# Side-chain swaps in a nanobody against a Sphingobacterium NTF2 family protein

The site on this nuclear transport factor 2 (NTF2) family protein from Sphingobacterium posed a mixed chemical problem, with nonpolar, polar and charged side chains sharing a largely helical surface. A binder had to cover that surface without crowding it or burying unpaired charges. All structures and outcomes described here were computed, not measured.

Target sequence: MTTMNYSIAIIQAIHTFVNAADTRNTFVLAAVMHDAYQNIQDGFFEQKGIFIFSKTRYIELIETKRFGGSPRTIKIESIDERGNIAIAKVILESELLHFSSNITLVNENSEWKILYNVPSIRKKS

Starting nanobody: EVQLVESGGGLVQTGDSLRLSCAASGSTFGISQWAWFRQAPGKQRELVARVDSGGSTFYADFAKVRFTISRDTAKQTVYLQMSSLRPEDTAVYYCAVLIRGKAYWGQGTQVTVSS

Predicted structure:
């Protein structure tokens, strides 16, 4: 019997978050994101430096086609579940980009929602 | 807070047409998207169609040919024109709007398509 027994609800929330962004399904994306969401990344296209995006800004970037729209494969490397908080290491790959993301989730009112996304992004090849 | 009221549902026959309406009132400033979703018994809610403030539309595959989403900005109203209805279109249809990253939902209107 394996000891790795991740909550299906956490796995589903991560898949929903990634797939909704990739298909620009913004109503589903908004539903799976916590209202206090922050996306923290080093770099933004050609610009260097730390960029922090709120939920409102992240969804706007999807709406205006600055983010999202490219399918990504999802590999969940680990989930550290501590009661109503979970931290996942997730590898995402699109045709051109590799993402190594730390994703923080919280459970409120029996729902797991994405609170933080901290991607490390690099160009493939 | 924004309030959404759907209307136009009902019982119709296979092949019929039906137009759903959704009127927004209250805090309607900043709506970036309007959408119709549906939920059949025992199934998950699914997108039917959406339109953004610039008029760009998106349709689920099952809706691309038979359904049309449109807006009347003067009335703060979104419509779903449904034609060639089939029994599998039977569902509660929900209006939704997106305001600054948050979704707001109407109560739903029942559409029942009989053989």
């Amino acid at each position: 019997m394996t000891t790795m027994n991740y909550s299906i609800a956490i796995i589903q929330a991560i898949h929903t978050f990634v797939n909704a962004a990739d298909t620009r399904n913004t109503f589903v994306l908004a539903a799976v994101m916590h209202d206090a969401y922050q996306n923290i990344q080093d770099g933004f296209f050609e610009q260097k430096g730390i960029f922090i995006f709120s939920k409102t800004r992240y969804i706007e970037l999807i709406e205006t086609k600055r983010f999202g729209g490219s399918p990504r494969t999802i590999k969940i490397e680990s989930i550290d579940e501590r009661g109503n908080i979970a931290i996942a290491k997730v590898i995402l790959e699109s045709e051109l980009l590799h993402f190594s993301s730390n994703i923080t989730l919280v459970n409120e009112n029996s729902e797991w929602k994405i609170l933080y996304n901290v991607p490390s992004i690099r160009k493939k090849s | 807070e924004v309030q959404l009221v759907e209307s136009g549902g009902g019982l119709v026959q296979t092949g019929d047409s039906l137009r759903l309406s959704c009127a927004a009132s209250g805090s309607t400033f900043g709506i970036s998207q309007w959408a119709w979703f549906r939920q059949a018994p025992g199934k998950q809610r699914e997108l039917v169609a959406r339109v953004d403030s610039g008029g760009s539309t998106f349709y689920a595959d099952f809706a691309k040919v038979r359904f049309t989403i449109s807006r009347d900005t003067a009335k703060q109203t979104v419509y779903l024109q449904m034609s060639s209805l089939r029994p599998e279109d039977t569902a509660v249809y929900y209006c939704a709007v997106l305001i600054r990253g948050k979704a707001y939902w109407g109560q739903g209107t029942q559409v029942t398509v009989s053989s």

Residues are numbered sequentially along each chain, not by an antibody scheme. Every swap was made in the binder and compared with the current lead, initially the starting nanobody.

## Round 1: S32Y

S32, in CDR1, formed a hydrogen bond with target E63. Replacing it with tyrosine gave a predicted loss in affinity. The variant could not be placed reliably on the target, perhaps because the ring was too large for the space, and it was dropped.

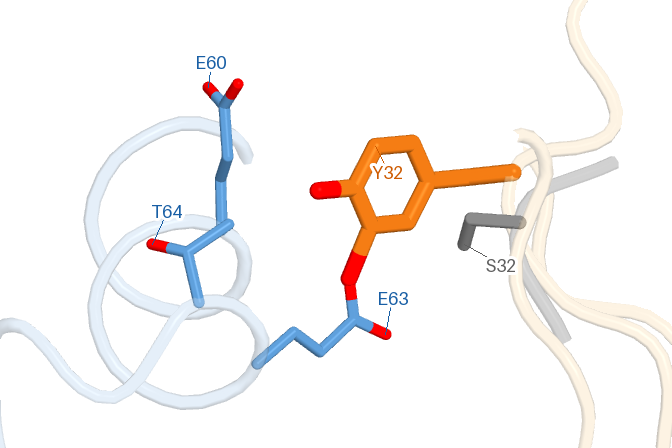
S32Y near target E60, E63 and T64, with the old side chain gray, the new one orange and target residues blue. Each close-up shows one of several predicted models, with close polar atoms joined by dashes; only those that persist from model to model count as bonds in the text.

## Round 2: G54S

G54, in CDR2, had no consistent contact with the target. With serine here, the binder was predicted to bind about as strongly. S54 also stayed out of contact, which probably explains the neutral result, although binder Q33 gained packing and a hydrogen bond with target E63. The lead was unchanged.

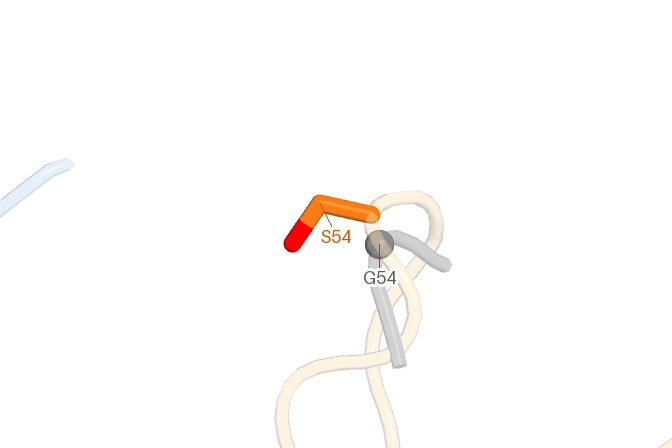
G54S, with no target residue close enough to be drawn.

## Round 3: S32R

Arginine replaced the serine that hydrogen-bonded to target E63. In this variant, modelled binding was weaker than in the current lead, and no dependable pose emerged. Arginine can pair with glutamate, but this result and S32Y suggested that size mattered more than charge here. Serine was retained.

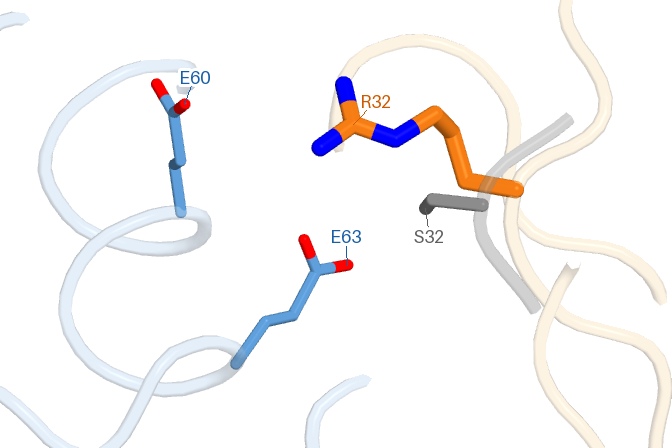
S32R near target E60 and E63.

## Round 4: A96F and G101E

In CDR3, A96 rested against target F27, while G101 only grazed target A30, K55 and I59. With both swaps, the binder was predicted to be a much looser partner, and its placement became uncertain. F96 may have crowded F27, or E101 may have been repelled by target E60 and E63; the round could not separate these effects. Neither swap was kept.

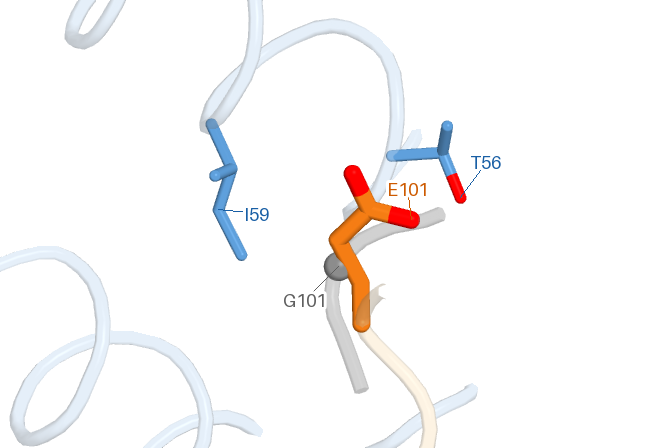
G101E near target T56 and I59.

## Round 5: G101F

G101, with its marginal contacts to target A30, K55 and I59, was next changed alone to phenylalanine. The predicted outcome was a large gain in affinity, and the variant became the current lead. F101 lay against target T56, I59, E60 and E63, probably covering helix surface that glycine had left exposed.

The pose also shifted, drawing the binder's framework further in. F37 met target A31, Q39 hydrogen-bonded to the backbone of target S110, and the Q44 backbone bonded to target Q12. Hydrogen bonds were lost from binder S32 to target E63, from Q33 to target T26, and from R50 to the backbone of target R24.

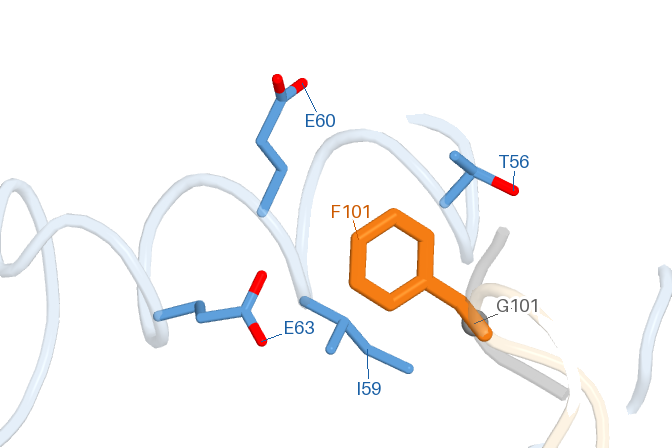
G101F with target T56, I59, E60 and E63.

## Round 6: K102L

K102, in CDR3, lay against target D35 and formed a salt bridge with it. Given leucine instead, the binder was expected to bind far worse. No reliable complex was obtained, plausibly because a neutral side chain left the aspartate without its partner. Lysine stayed.

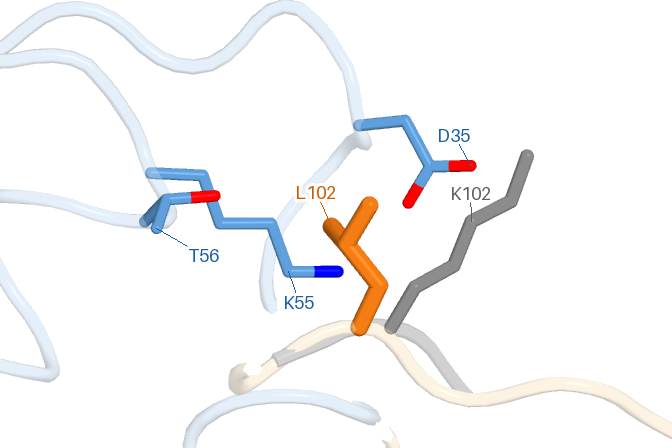
K102L near target D35, K55 and T56.

## Round 7: F101A

F101 covered target T56, I59, E60 and E63. Trimming it to alanine meant a large predicted loss in affinity. A101 touched target K55, T56 and I59 but reached neither glutamate. The pose shifted, restoring the hydrogen bonds lost in round 5 and giving up the framework contacts gained there. The ring therefore appeared to support the newer orientation, and it was kept.

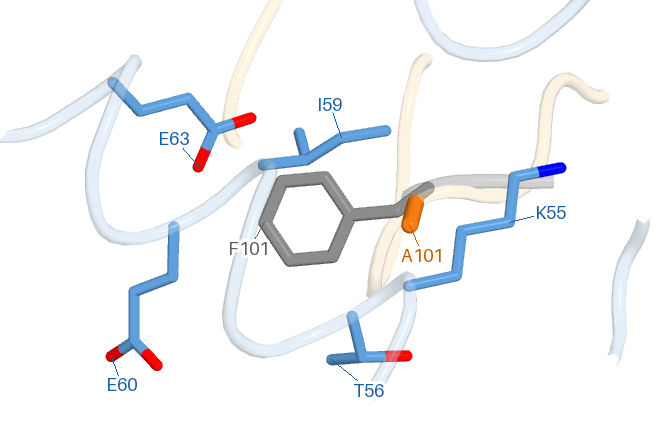
F101A near target K55, T56, I59, E60 and E63.

## Round 8: Q33D and F101G

Q33, in CDR1, leaned on target F27, and F101 spanned the target helix from T56 to E63. Edited at both positions, the binder was predicted to bind much less strongly and had no dependable pose. Removing the ring undid round 5, but the starting design had docked with glycine there, so an aspartate near nonpolar F27 may have added harm. Both swaps were discarded.

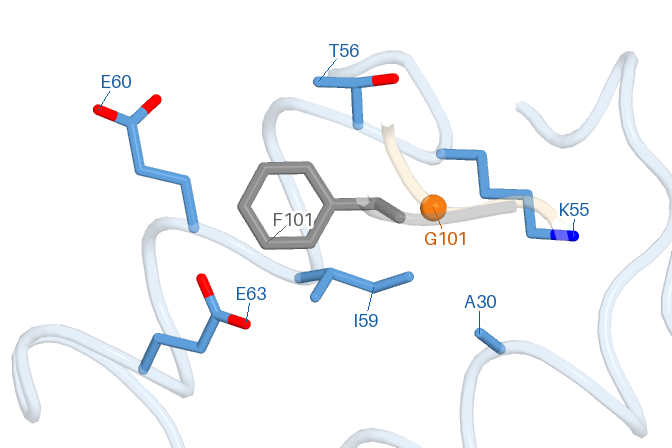
F101G near target A30, K55, T56, I59, E60 and E63.

## Round 9: A35V

The methyl group of A35, in CDR1, contacted target F27. In the valine variant, computed binding was far weaker than in the current lead. The complex could not be modelled with confidence, suggesting that even a modest branch took up space needed by F27. Alanine remained.

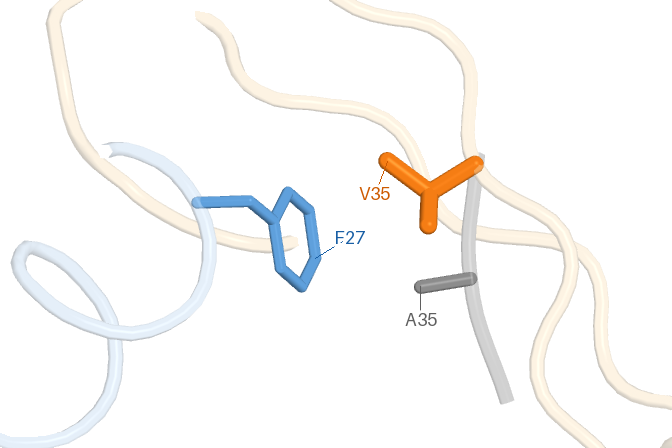
A35V beside target F27.

## Round 10: V97Y and F101V

V97, in CDR3, only brushed target F27, while F101 contacted target T56, I59, E60 and E63. The double swap was predicted to make a much looser partner and was not adopted. Y97 remained peripheral to F27, and V101 kept T56 and I59 but lost the glutamates. Shorter reach at 101 would fit the alanine result, although tyrosine could also have contributed.

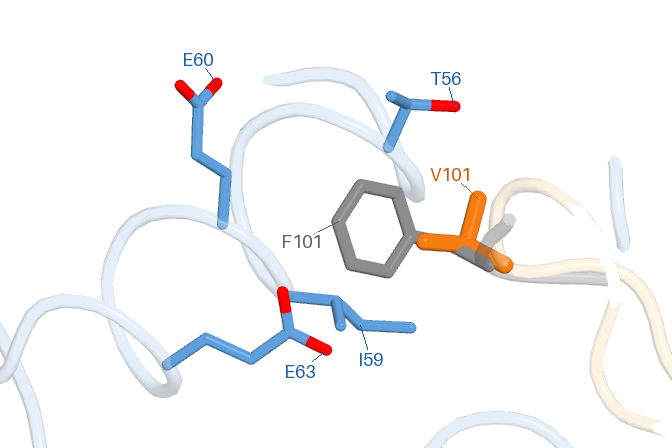
F101V near target T56, I59, E60 and E63.

## Round 11: L98G

L98, in CDR3, sat against target F27. The predicted outcome of changing it to glycine was a loss of affinity. G98 scarcely reached F27, and although binder A103 gained contact with that ring, K102 lost its packing and salt bridge with target D35. A side chain at 98 probably both covered F27 and steadied the loop. The lead kept leucine.

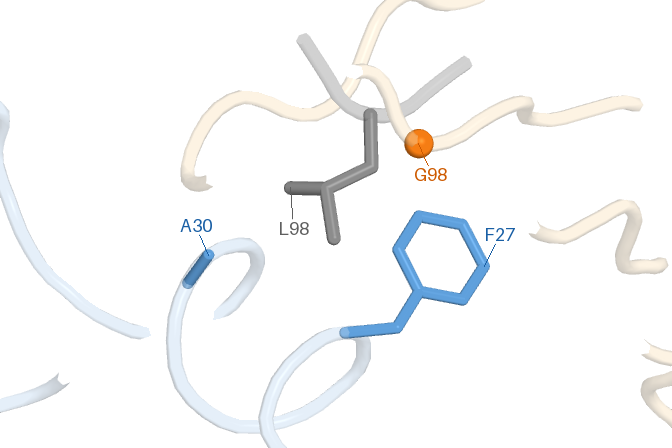
L98G near target F27 and A30.

## Round 12: A103F

A103, in CDR3, made only faint contact with target F27 and A31. With phenylalanine, the binder was expected to bind far worse, and the swap was rejected.

F103 nevertheless pressed against target F27, A30 and A31. Binder L47 and R50 also reached F27, and the F101 backbone hydrogen-bonded to target K55, while A96 lost F27 and W105 lost target A31. The contacts alone did not explain so large a drop, though the bulky ring may have disturbed the surrounding fit.

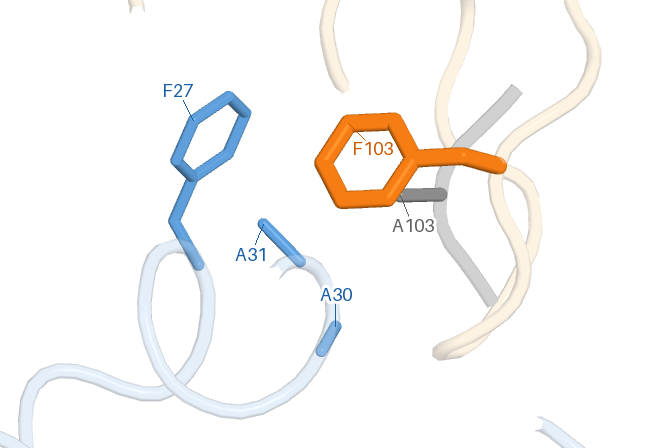
A103F with target F27, A30 and A31.

## Round 13: V97K

V97, at the fringe of target F27, was changed to lysine. This gave a large predicted loss in affinity and no trustworthy pose. So slight a contact could not account for the result; valine may instead have supported the base of CDR3. It was retained.

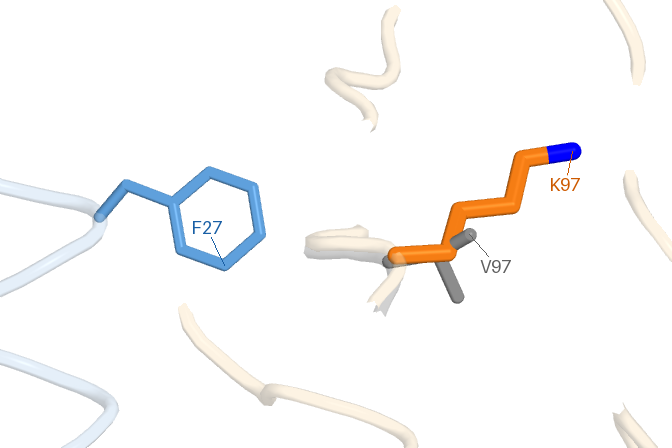
V97K near target F27.

## Round 14: A35Y

Tyrosine replaced the alanine at 35 that touched target F27. The edited binder was predicted to bind much less strongly and could not be docked reliably. As with valine, the likely cause was lack of room beside F27, and the lead was unchanged.

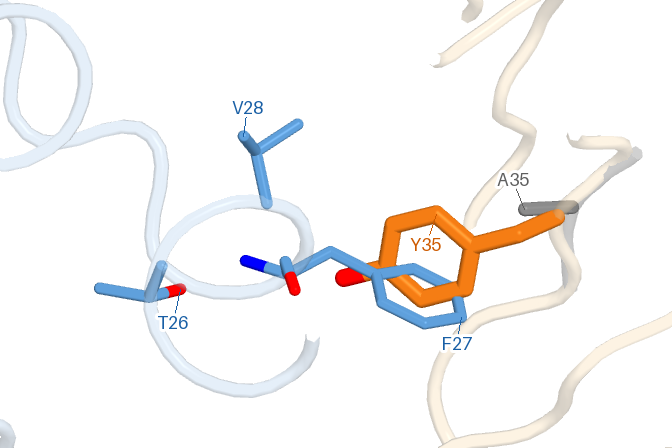
A35Y laid onto the earlier design's pose, near target T26, F27 and V28.

## Round 15: A103Q

A103, lightly touching target F27 and A31, was changed to glutamine. Modelled binding was far weaker than in the current lead, and the pose was uncertain. A long polar side chain probably suited this confined, nonpolar patch poorly. The swap was dropped.

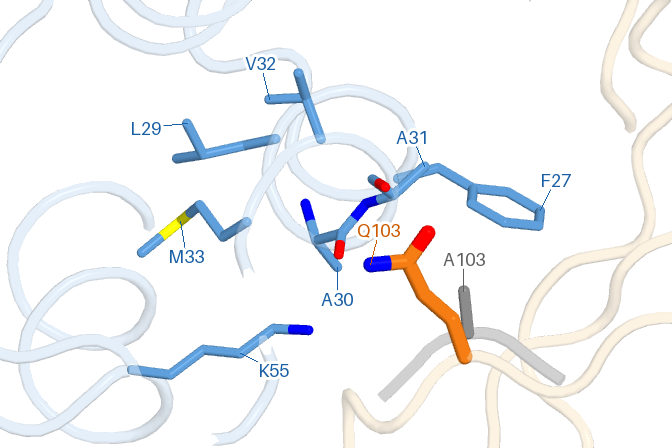
A103Q laid onto the earlier design's pose, near target F27, A30, A31 and K55.

## Round 16: R50I

R50, in CDR2, had only skimmed target F27 since the pose shifted. With isoleucine, the binder was predicted to be a tighter partner, and it became the current lead. I50 settled against F27. Once arginine had lost its hydrogen bond, a compact hydrophobic group was probably the better neighbour for the ring.

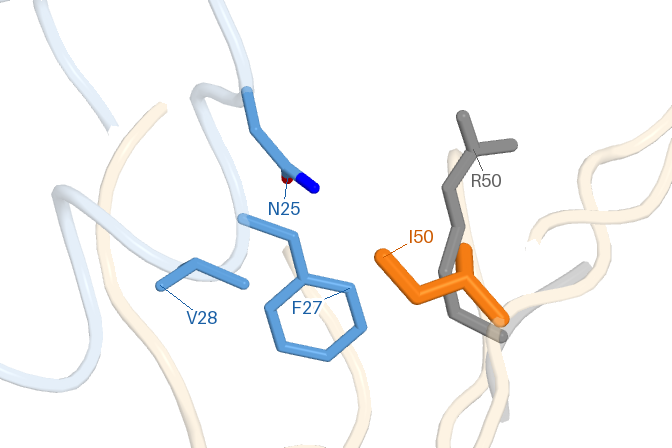
R50I near target N25, F27 and V28.

## Round 17: L98K and A103V

L98 contacted target F27, while A103 grazed target F27, A30 and A31. The predicted outcome for the pair was a gain of affinity, and both swaps were carried forward.

K98 lay along target T26 and F27 and formed a salt bridge with target E63, which binder F101 no longer touched. V103 fitted against F27, A30 and A31. Lysine's hydrocarbon stem may have preserved leucine's packing, and valine may have filled space without the bulk of phenylalanine or the polarity of glutamine. Neither swap was tested alone, so the credit could not be divided.

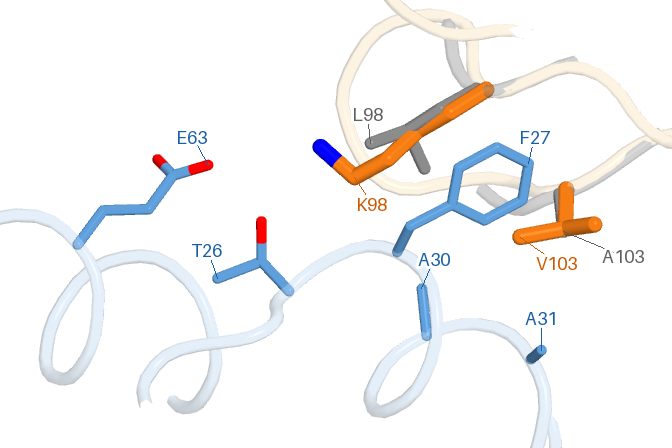
L98K and A103V with target T26, F27, A30, A31 and E63.

## Round 18: A96Y and K98R

A96 touched target F27, and K98 contacted target T26 and F27 while pairing with E63. Given both swaps, the binder was expected to bind far worse, and no reliable pose was found. Arginine preserved the charge, making crowding by Y96 a plausible cause, consistent with round 4. However, neither aromatic at 96 was tested alone, and arginine's different shape could have mattered. The lead stood.

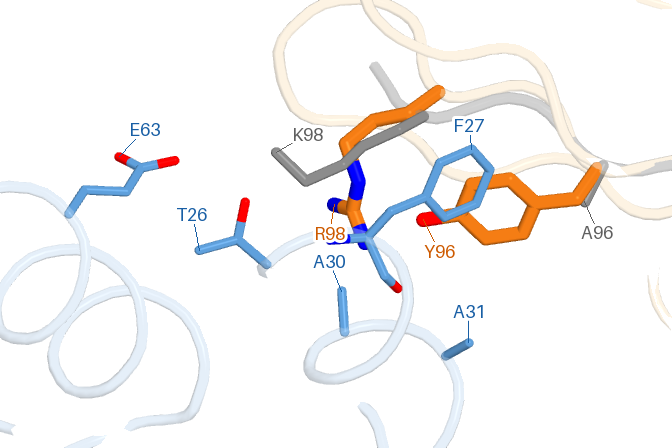
K98R and A96Y laid onto the earlier design's pose, near target T26, F27, A30, A31 and E63.

## What this target wants from a binder

The best design carried R50I, L98K, G101F and A103V. Its predicted binding was far better than that of the starting nanobody, and its interface was modelled with confidence.

Final nanobody: EVQLVESGGGLVQTGDSLRLSCAASGSTFGISQWAWFRQAPGKQRELVAIVDSGGSTFYADFAKVRFTISRDTAKQTVYLQMSSLRPEDTAVYYCAVKIRFKVYWGQGTQVTVSS

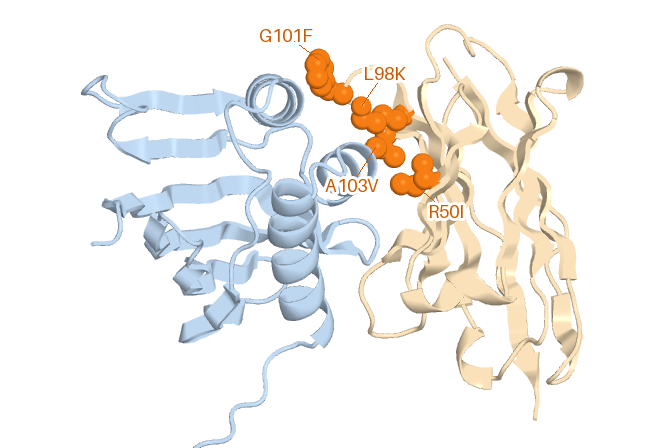
The whole final complex, with the target pale blue, the binder pale orange and side chains that differ from the start as orange spheres.

The predictions favored a close, mostly nonpolar enclosure for target F27, formed by binder Q33, A35, F37, I50, A96, K98 and V103. Within it, they favored alanine at 35 and probably 96, and compact hydrophobic side chains at 50 and probably 103. They also favored an aromatic ring at 101 against target T56, I59 and E60, and lysine at 102 paired with target D35. Lysine at 98, paired with target E63, was favored in combination with V103.

Framework residues, left unedited, completed the interface. Binder Q39 bonded to the backbone of target S110, Q44 engaged target A9, Q12, A13 and W112, and R45 paired with target E111. L47 contacted target V28, while F37 and W105 met target A31.

The predictions disfavored larger residues at 35, an aromatic or long polar residue at 103, small residues at 98 or 101, lysine at 97, and loss of the charge at 102. Bulk at 32 was disfavored in the starting pose, and aromatics at 96 were suspect, though seen only in paired swaps.